# Mutating an antibody against DsbD

The target was the thioredoxin domain of *Shigella dysenteriae* serotype 1 DsbD: WAFGATHTAQTQTHLNFTQIKTVDELNQALVEAKGKPVMLDLYADWCVACKEFEKYTFSDPQVQKALADTVLLQANVTANDAQDVALLKHLNVLGLPTILFFDGQGQEHPQARVTGFMDAETFSAHLRDRQP

The starting antibody Fv was: VH: QVQLVQSGAEVKKPGSSVKVSCKASGYSFTYNEVNWVRQAPGQGLEYLGIIHPPSGYTNYNEKFKGRVTITADKSTSTAYMELSSLRSEDTAVYYCARIVQSPPSGFGSEYVWGQGTMVTVSS VL: DVVMTQSPLSLPVTLGQPASISCRSSQSLVSKYGNNLLYWFQQRPGQSPRRLIYQGSKLDSGVPDRFSGSGSGTDFTLKISRVEAEDVGVYYCMQILETPLTFGQGTKLEIK

The two are predicted to dock like this:
């Protein structure tokens, strides 16, 4: 990795995710997005690739710029409690990492799901190809 | 029931390569990480690396970077670990494992180690 | 790399007596979400390792409740309240905070 692009160059250190826990909270967040695209990051502390996303992909200034007008949601399923299980079942998520994308009308685009680690360049390209 | 079944023991000469297979059954191989760990005789556990089969993403312990290659074949639900330029110090039992996940109800209870593959490197 | 240090490395115990194993990490294992990213494994003679404790203190499914984990940050302890013959083996702590995942040296538990 190369960290030549720090905050002093352009952006802050991390993306700011709004935490959600339940299906109802997800649905409410989609309504509150008010026509903006939404990205939902499913995360767990035990998920190695999820931590790699945060360390190497979400930290990248190009990725952060590409997500500037996107509502960022995160569901932390580390506890694997009944609400986590219900959310994962509702979304038909079969493993982590999984990142979901919703349009401005709150409709998920399943073809845009990311189901494994992507480096910053690949993820930036993915974001462009899903939001022409 | 979730199982990881590894290939059989191997005896190798220094300078050669070994490829250990790890076949998964009883769960969805294509959605979950596989870790590789080894244990030299009378020694502790040592981490080699990881593969995430959906993306093909790998991360290797720097001690082995350049000699270790981890791959997956989704069609056969099999992960592979290849170690090249073998030395006598590489004599060990090699394990594949799913070892980091919390006990789930949404993902299944998929914590498991393979039975181990003894690799002996000798002249 | 995160260095994991166990003590003792050899632990002879009388059947029915308690046992305690210490694990110390070179840096805090607390995630930004507050979880201790420390696991405990048991390896019985001739067997693959078995996970006992995840996230520092949580008991894995099917593990007897005589096993317990405690601690936070850099200092963790695995306890067995009353050692049984089947507990003979080597115990490892492992951190999952960052790659490479790293193990302690192991603690060999023996019945004396």
């Amino acid at each position: 990795w190369a960290f030549g692009a720090t905050h002093t160059a352009q952006t802050q250190t991390h993306l700011n995710f709004t935490q959600i826990k339940t299906v109802d909270e997800l649905n409410q967040a989609l309504v509150e997005a008010k026509g903006k695209p939404v990205m939902l990051d499913l995360y767990a502390d035990w998920c190695v690739a999820c931590k790699e996303f945060e360390k190497y992909t979400f930290s990248d200034p190009q990725v952060q710029k590409a997500l500037a007008d996107t509502v960022l949601l995160q569901a932390n399923v580390t506890a694997n409690d009944a609400q986590d299980v219900a959310l994962l079942k509702h979304l038909n998520v079969l493993g982590l990492p999984t990142i979901l994308f919703f349009d401005g009308q709150g409709q998920e685009h399943p073809q845009a799901r990311v189901t494994g680690f992507m480096d910053a360049e690949t993820f930036s390209a993915h974001l462009r190809d899903r939001q022409p | 029931q979730v199982q990881l079944v590894q290939s059989g023991a191997e005896v190798k000469k220094p300078g050669s390569s070994v490829k250990v297979s790890c076949k998964a059954s009883g769960y969805s191989f294509t959605y979950n990480e596989v870790n590789w760990v080894r244990q030299a005789p009378g020694q502790g556990l040592e981490y080699l690396g990881i593969i995430h089969p959906p993306s093909g993403y790998t991360n290797y312990n720097e001690k082995f970077k350049g000699r270790v290659t981890i791959t997956a074949d989704k069609s056969t639900s099999t992960a592979y670990m290849e170690l090249s330029s073998l030395r006598s110090e590489d004599t060990a039992v090699y394990y594949c494992a799913r070892i980091v996940q919390s006990p789930p109800s949404g993902f299944g209870s998929e914590y498991v180690w393979g039975q181990g593959t003894m690799v002996t490197v000798s002249s | 790399d995160v260095v994991m240090t166990q003590s003792p490395l050899s632990l002879p115990v009388t059947l029915g007596q308690p046992a305690s194993i210490s694990c110390r990490s070179s840096q805090s294992l607390v995630s930004k979400y507050g979880n201790n990213l420390l696991y405990w494994f048991q390896q019985r003679p001739g067997q693959s390792p078995r996970r006992l404790i995840y996230q520092g203190s949580k008991l894995d499914s099917g593990v007897p409740d005589r096993f317990s984990g405690s601690g936070s940050g850099t200092d963790f302890t695995l306890k067995i309240s009353r050692v049984e013959a089947e507990d003979v083996g080597v115990y490892y702590c492992m951190q999952i905070l960052e790659t490479p995942l790293t193990f302690g040296q192991g603690t060999k538990l023996e019945i004396k």

The heavy chain covered target Trp46, Val48 and the Leu94–Pro97 loop, while the light chain met the more polar target residues Tyr43, Asp45, Glu54 and Gln74. Numbering is sequential along each chain. All structures and binding outcomes here were computed, not measured.

## Heavy-chain E33F, Q101L and S102W

These mutations yielded a far looser predicted binder than the start. Heavy-chain Gln101 and Ser102 had both touched target Trp46, the serine through a hydrogen bond. The variant could not be placed reliably, leaving the cause unclear.

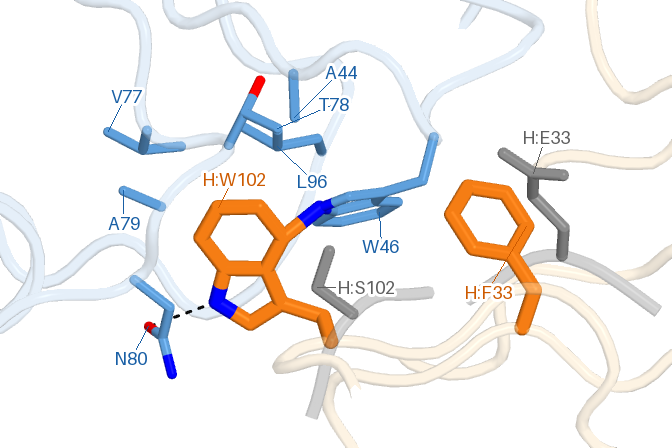
Heavy-chain S102W and E33F near target Trp46 and Asn80, with old side chains gray, new ones orange and target residues blue. Here and below, any dashes link polar atoms that lie close in one sampled model; a bond that most other predictions lack is treated as absent in the text.

## Heavy-chain I50E and V100M, light-chain Y33T

The prediction here was probable impairment. Heavy-chain Glu50 nearly lost isoleucine's contact with target Val48, although heavy-chain Met100 reached it. Light-chain Thr33 hydrogen-bonded to target Asp45 but no longer met Tyr43 or Gln74, perhaps being too short.

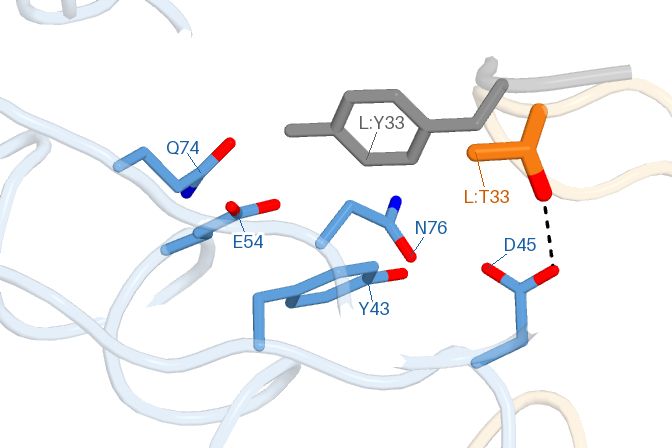
Light-chain Y33T beside target Tyr43, Asp45 and Gln74.

## Heavy-chain H52K, N59H and S102V

For this variant, modelled binding deteriorated. Heavy-chain Val102 lacked the hydroxyl that had bonded to target Trp46, and heavy-chain Phe107 left target Trp46 and Leu88. Heavy-chain Lys52 kept a bond to target Leu96 and heavy-chain His59 added one to target Glu52, apparently without compensating.

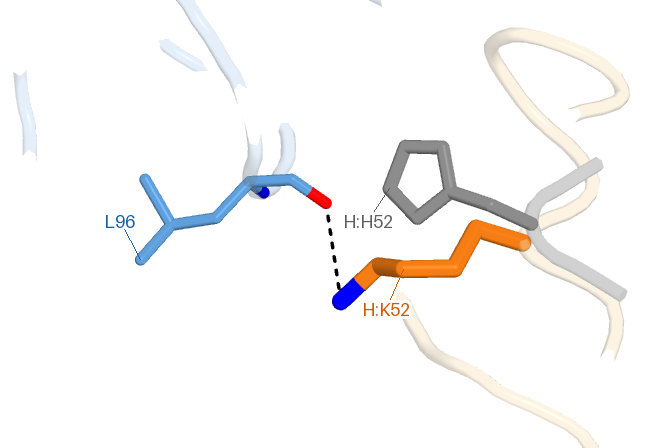
Heavy-chain H52K near target Leu96, with the old binder overlaid on the new pose.

## Heavy-chain Y31N and P104Q, light-chain Y33K

This set gave a looser predicted binder. Light-chain Lys33 traded tyrosine's contacts for target Asn76, and heavy-chain His52 lost target Leu96 and Pro97. Those losses may have outweighed heavy-chain Asn31 reaching target Gly95 and heavy-chain Gln104 bonding to target Ala79.

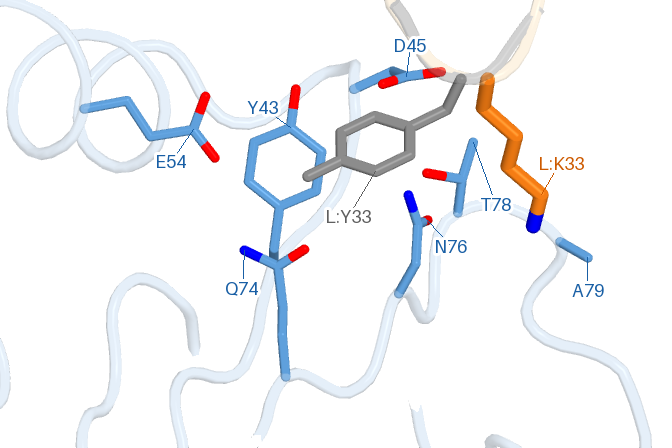
Light-chain Y33K near target Tyr43, Gln74 and Asn76.

## Heavy-chain V100R and G106S, light-chain Q55T

The computed verdict was probable impairment. All three positions had only grazed the target. Heavy-chain Arg100 now lay against target Trp46, but heavy-chain His52 lost target Leu96 and Pro97, suggesting an indirect cost.

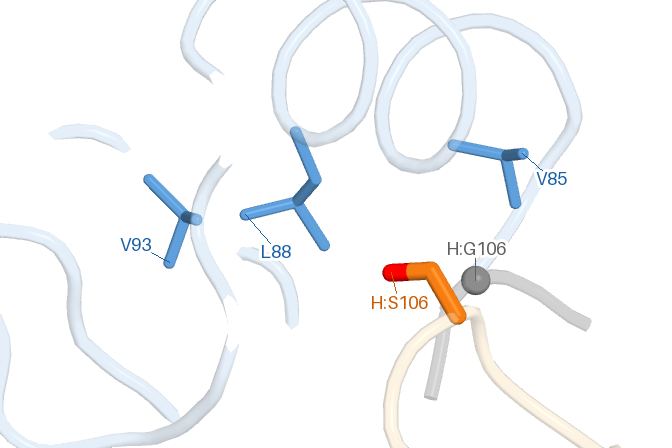
Heavy-chain G106S near target Val85, Leu88 and Val93.

## Light-chain K32R, Y33H and N35T

Predicted binding persisted about unchanged, so the start remained the current lead. The light chain kept much of its chemistry: Arg32 preserved the salt bridge to target Glu54, His33 held a ring against target Tyr43, and Thr35 still hydrogen-bonded to target Asp45.

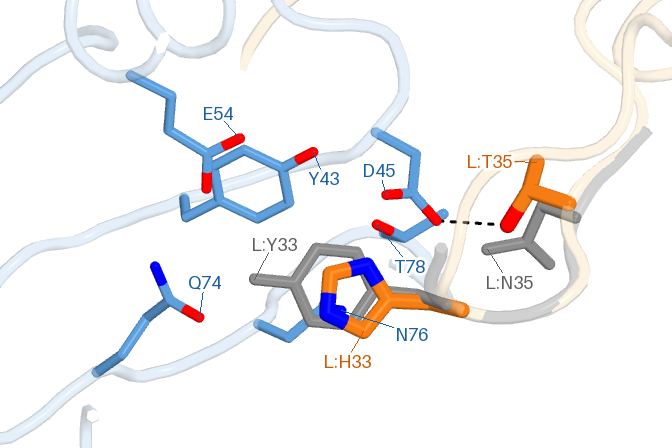
Light-chain Y33H and N35T beside target Tyr43 and Asp45.

## Heavy-chain H52N, Y57F and S105G

These mutations yielded a slightly tighter predicted binder, which became the current lead. Heavy-chain Asn52 bonded to the backbone of target Phe117 instead of Leu96. Heavy-chain Phe57 kept its packing but lost the hydroxyl bond to target Glu52, and heavy-chain Gly105 made no lasting contact. The contacts do not clearly explain the small gain.

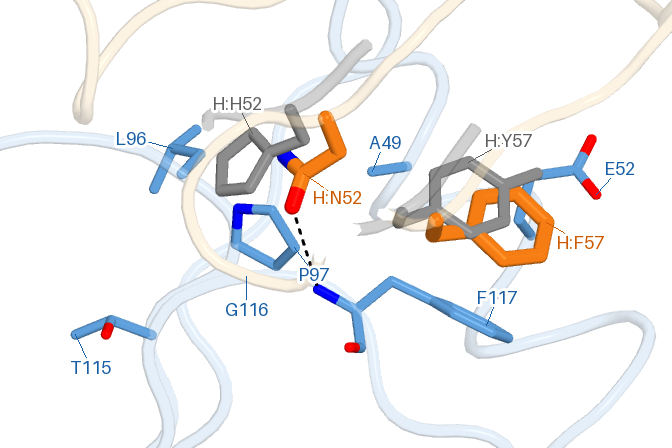
Heavy-chain H52N and Y57F near target Glu52, Leu96 and Phe117.

## Heavy-chain E33L and Q101V, light-chain L97Q

Against the new lead, the prediction was impairment. Heavy-chain Leu33 touched target Val48 and Ala49 but could not replace glutamate's hydrogen bond to the Ala49 backbone, a plausible cost. Heavy-chain Val101 stayed against target Trp46, while light-chain Gln97 took over bonding to target Lys51 from light-chain Ile96.

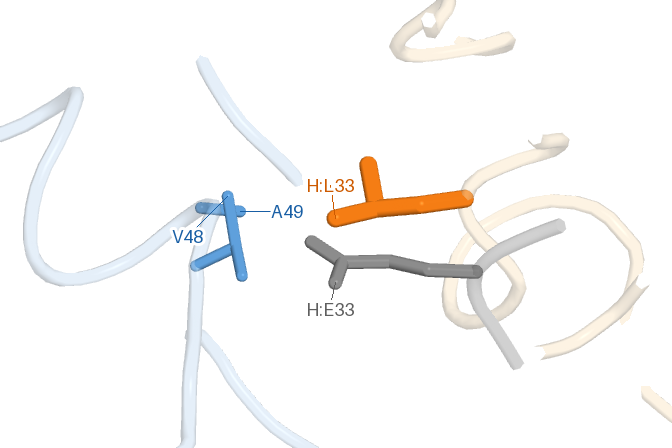
Heavy-chain E33L beside target Val48 and Ala49.

## Heavy-chain P54S and F107T, light-chain Q55I

Modelled binding stayed about level, and the lead was kept. Heavy-chain Thr107 gave up phenylalanine's broad contact with target Trp46, Leu88 and Leu94–Leu96. Gains may have offset this, including heavy-chain Ser54 bonding to target Thr115 and light-chain Ile55 meeting target Thr78.

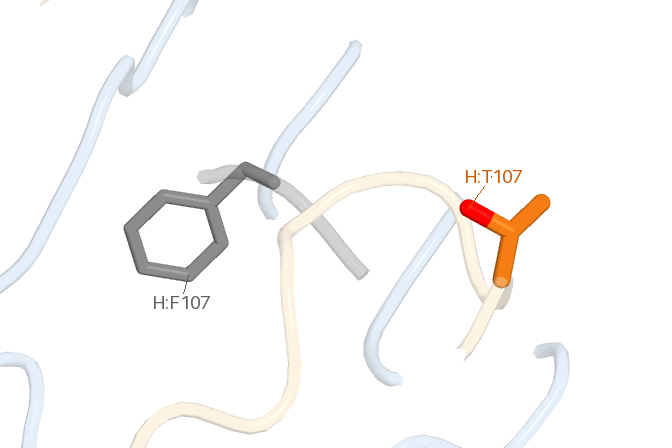
Heavy-chain F107T, with the old binder overlaid on the new pose.

## Heavy-chain Y31F and G106P, light-chain Y33H

This variant was predicted to match the current lead and was not kept. Heavy-chain Phe31 added target Thr115, heavy-chain Pro106 met target Val85 and Leu88, and light-chain His33 bonded to target Asn76 instead of Gln74. Lost hydrogen bonds to target Phe117 and Glu52 may have cancelled the extra packing.

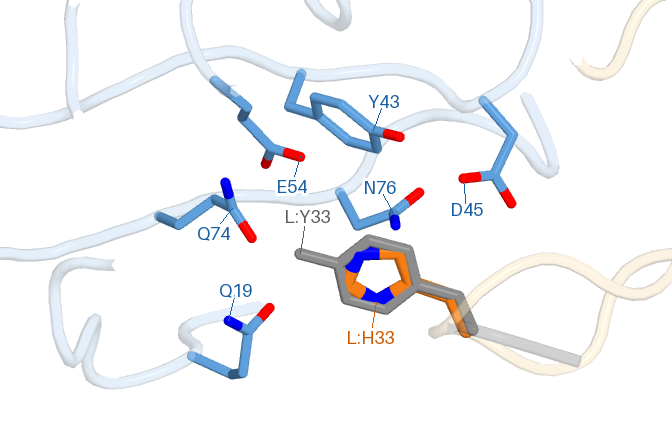
Light-chain Y33H near target Tyr43, Asp45 and Asn76.

## Heavy-chain P54F and F57Y, light-chain N35S

The computed verdict was probable improvement, making this the current lead. Heavy-chain Phe54 rested against target Thr115, where proline had met Gly116, and the restored heavy-chain Tyr57 touched target Phe117. Light-chain Ser35 kept the bond to target Asp45 and also packed against it. A closer fit may have helped, though no mutation was tested alone.

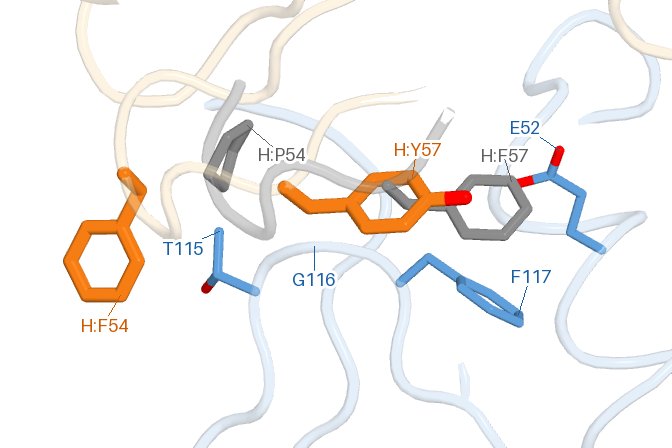
Heavy-chain F57Y and P54F near target Thr115, Gly116 and Phe117.

## Heavy-chain Y31F and I99P, light-chain Y33H

For this variant, predicted binding deteriorated. The pose shifted, bringing heavy-chain Phe31, Asn32 and Pro99 against target Trp46, while that asparagine lost its backbone partner, target Leu94. Light-chain His33 left target Asp45 but bonded to Glu54. Either loss could have mattered.

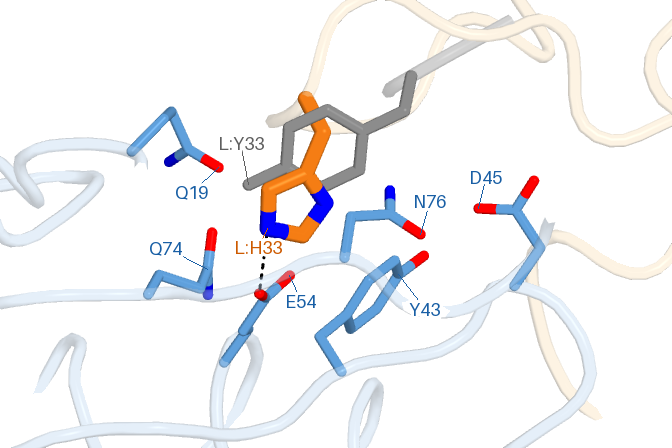
Light-chain Y33H near target Tyr43, Glu54 and Gln74.

## Heavy-chain Y31F and S109P, light-chain Y33H

This combination yielded a looser predicted binder. Heavy-chain Phe31 kept tyrosine's contacts, and heavy-chain position 109 stayed off the target. Light-chain His33 bonded to target Asp45 instead of Gln74, and light-chain Ile96 lost its bond to target Lys51. These modest changes leave the decline largely unexplained.

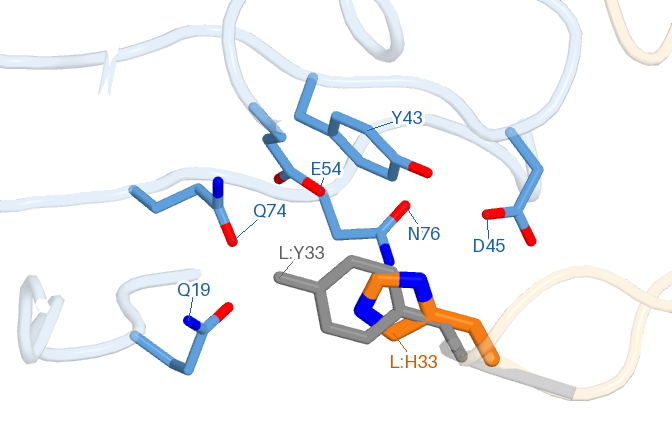
Light-chain Y33H beside target Tyr43, Asp45 and Gln74.

## Heavy-chain Y31F, N32G and I99P

The prediction was probable improvement, and this variant became the current lead. The pose shifted, and heavy-chain Phe31 nestled among target Trp46, Leu88 and Val93–Leu96, a largely nonpolar patch suited to its ring; tyrosine had reached only Leu94 and Thr115. Heavy-chain Pro99 gained contact with target Trp46, while heavy-chain Gly32 gave up the bond to target Leu94.

Heavy-chain Y31F and I99P had fared worse alongside light-chain Y33H. Glycine may have made room for the shift, keeping light-chain Tyr33 may have helped, or both.

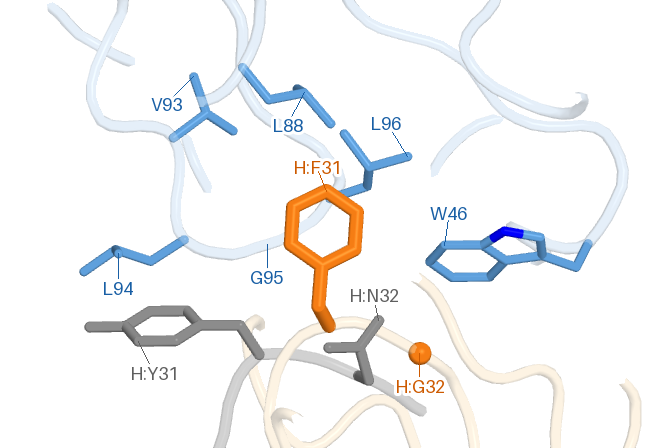
Heavy-chain Y31F and N32G near target Trp46, Leu88 and Leu94, with the old binder overlaid on the new pose.

## What this target wants

The best design carried heavy-chain Y31F, N32G, H52N, P54F, I99P and S105G with light-chain N35S, and its predicted binding was far better than the start's: VH: QVQLVQSGAEVKKPGSSVKVSCKASGYSFTFGEVNWVRQAPGQGLEYLGIINPFSGYTNYNEKFKGRVTITADKSTSTAYMELSSLRSEDTAVYYCARPVQSPPGGFGSEYVWGQGTMVTVSS VL: DVVMTQSPLSLPVTLGQPASISCRSSQSLVSKYGSNLLYWFQQRPGQSPRRLIYQGSKLDSGVPDRFSGSGSGTDFTLKISRVEAEDVGVYYCMQILETPLTFGQGTKLEIK

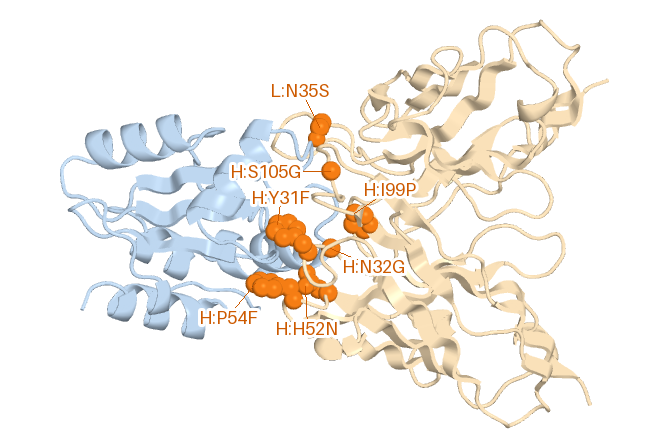
The final complex, with the target pale blue, the binder pale orange and side chains that differ from the start as orange spheres.

The predictions favor nonpolar rings over target Trp46 and the Leu94 loop, supplied by heavy-chain Phe31, Phe54 and Pro99, with a small heavy-chain Gly32 alongside. Heavy-chain Ile50 and Tyr57 covered target Val48. The target's backbone appears to suit polar partners: heavy-chain Glu33 for target Val48 and Ala49, and heavy-chain Asn52 for target Leu96.

On the light chain, the predictions favor a positive charge at position 32 facing target Glu54 and a ring at 33 against target Tyr43. Tyrosine looked safest there, since histidine variants only tied or lost.

They argue against threonine or lysine at light-chain 33, hydrophobic replacements at heavy-chain 33 and 101, and an acid at heavy-chain 50. Because mutations always came in groups, each preference remains an inference.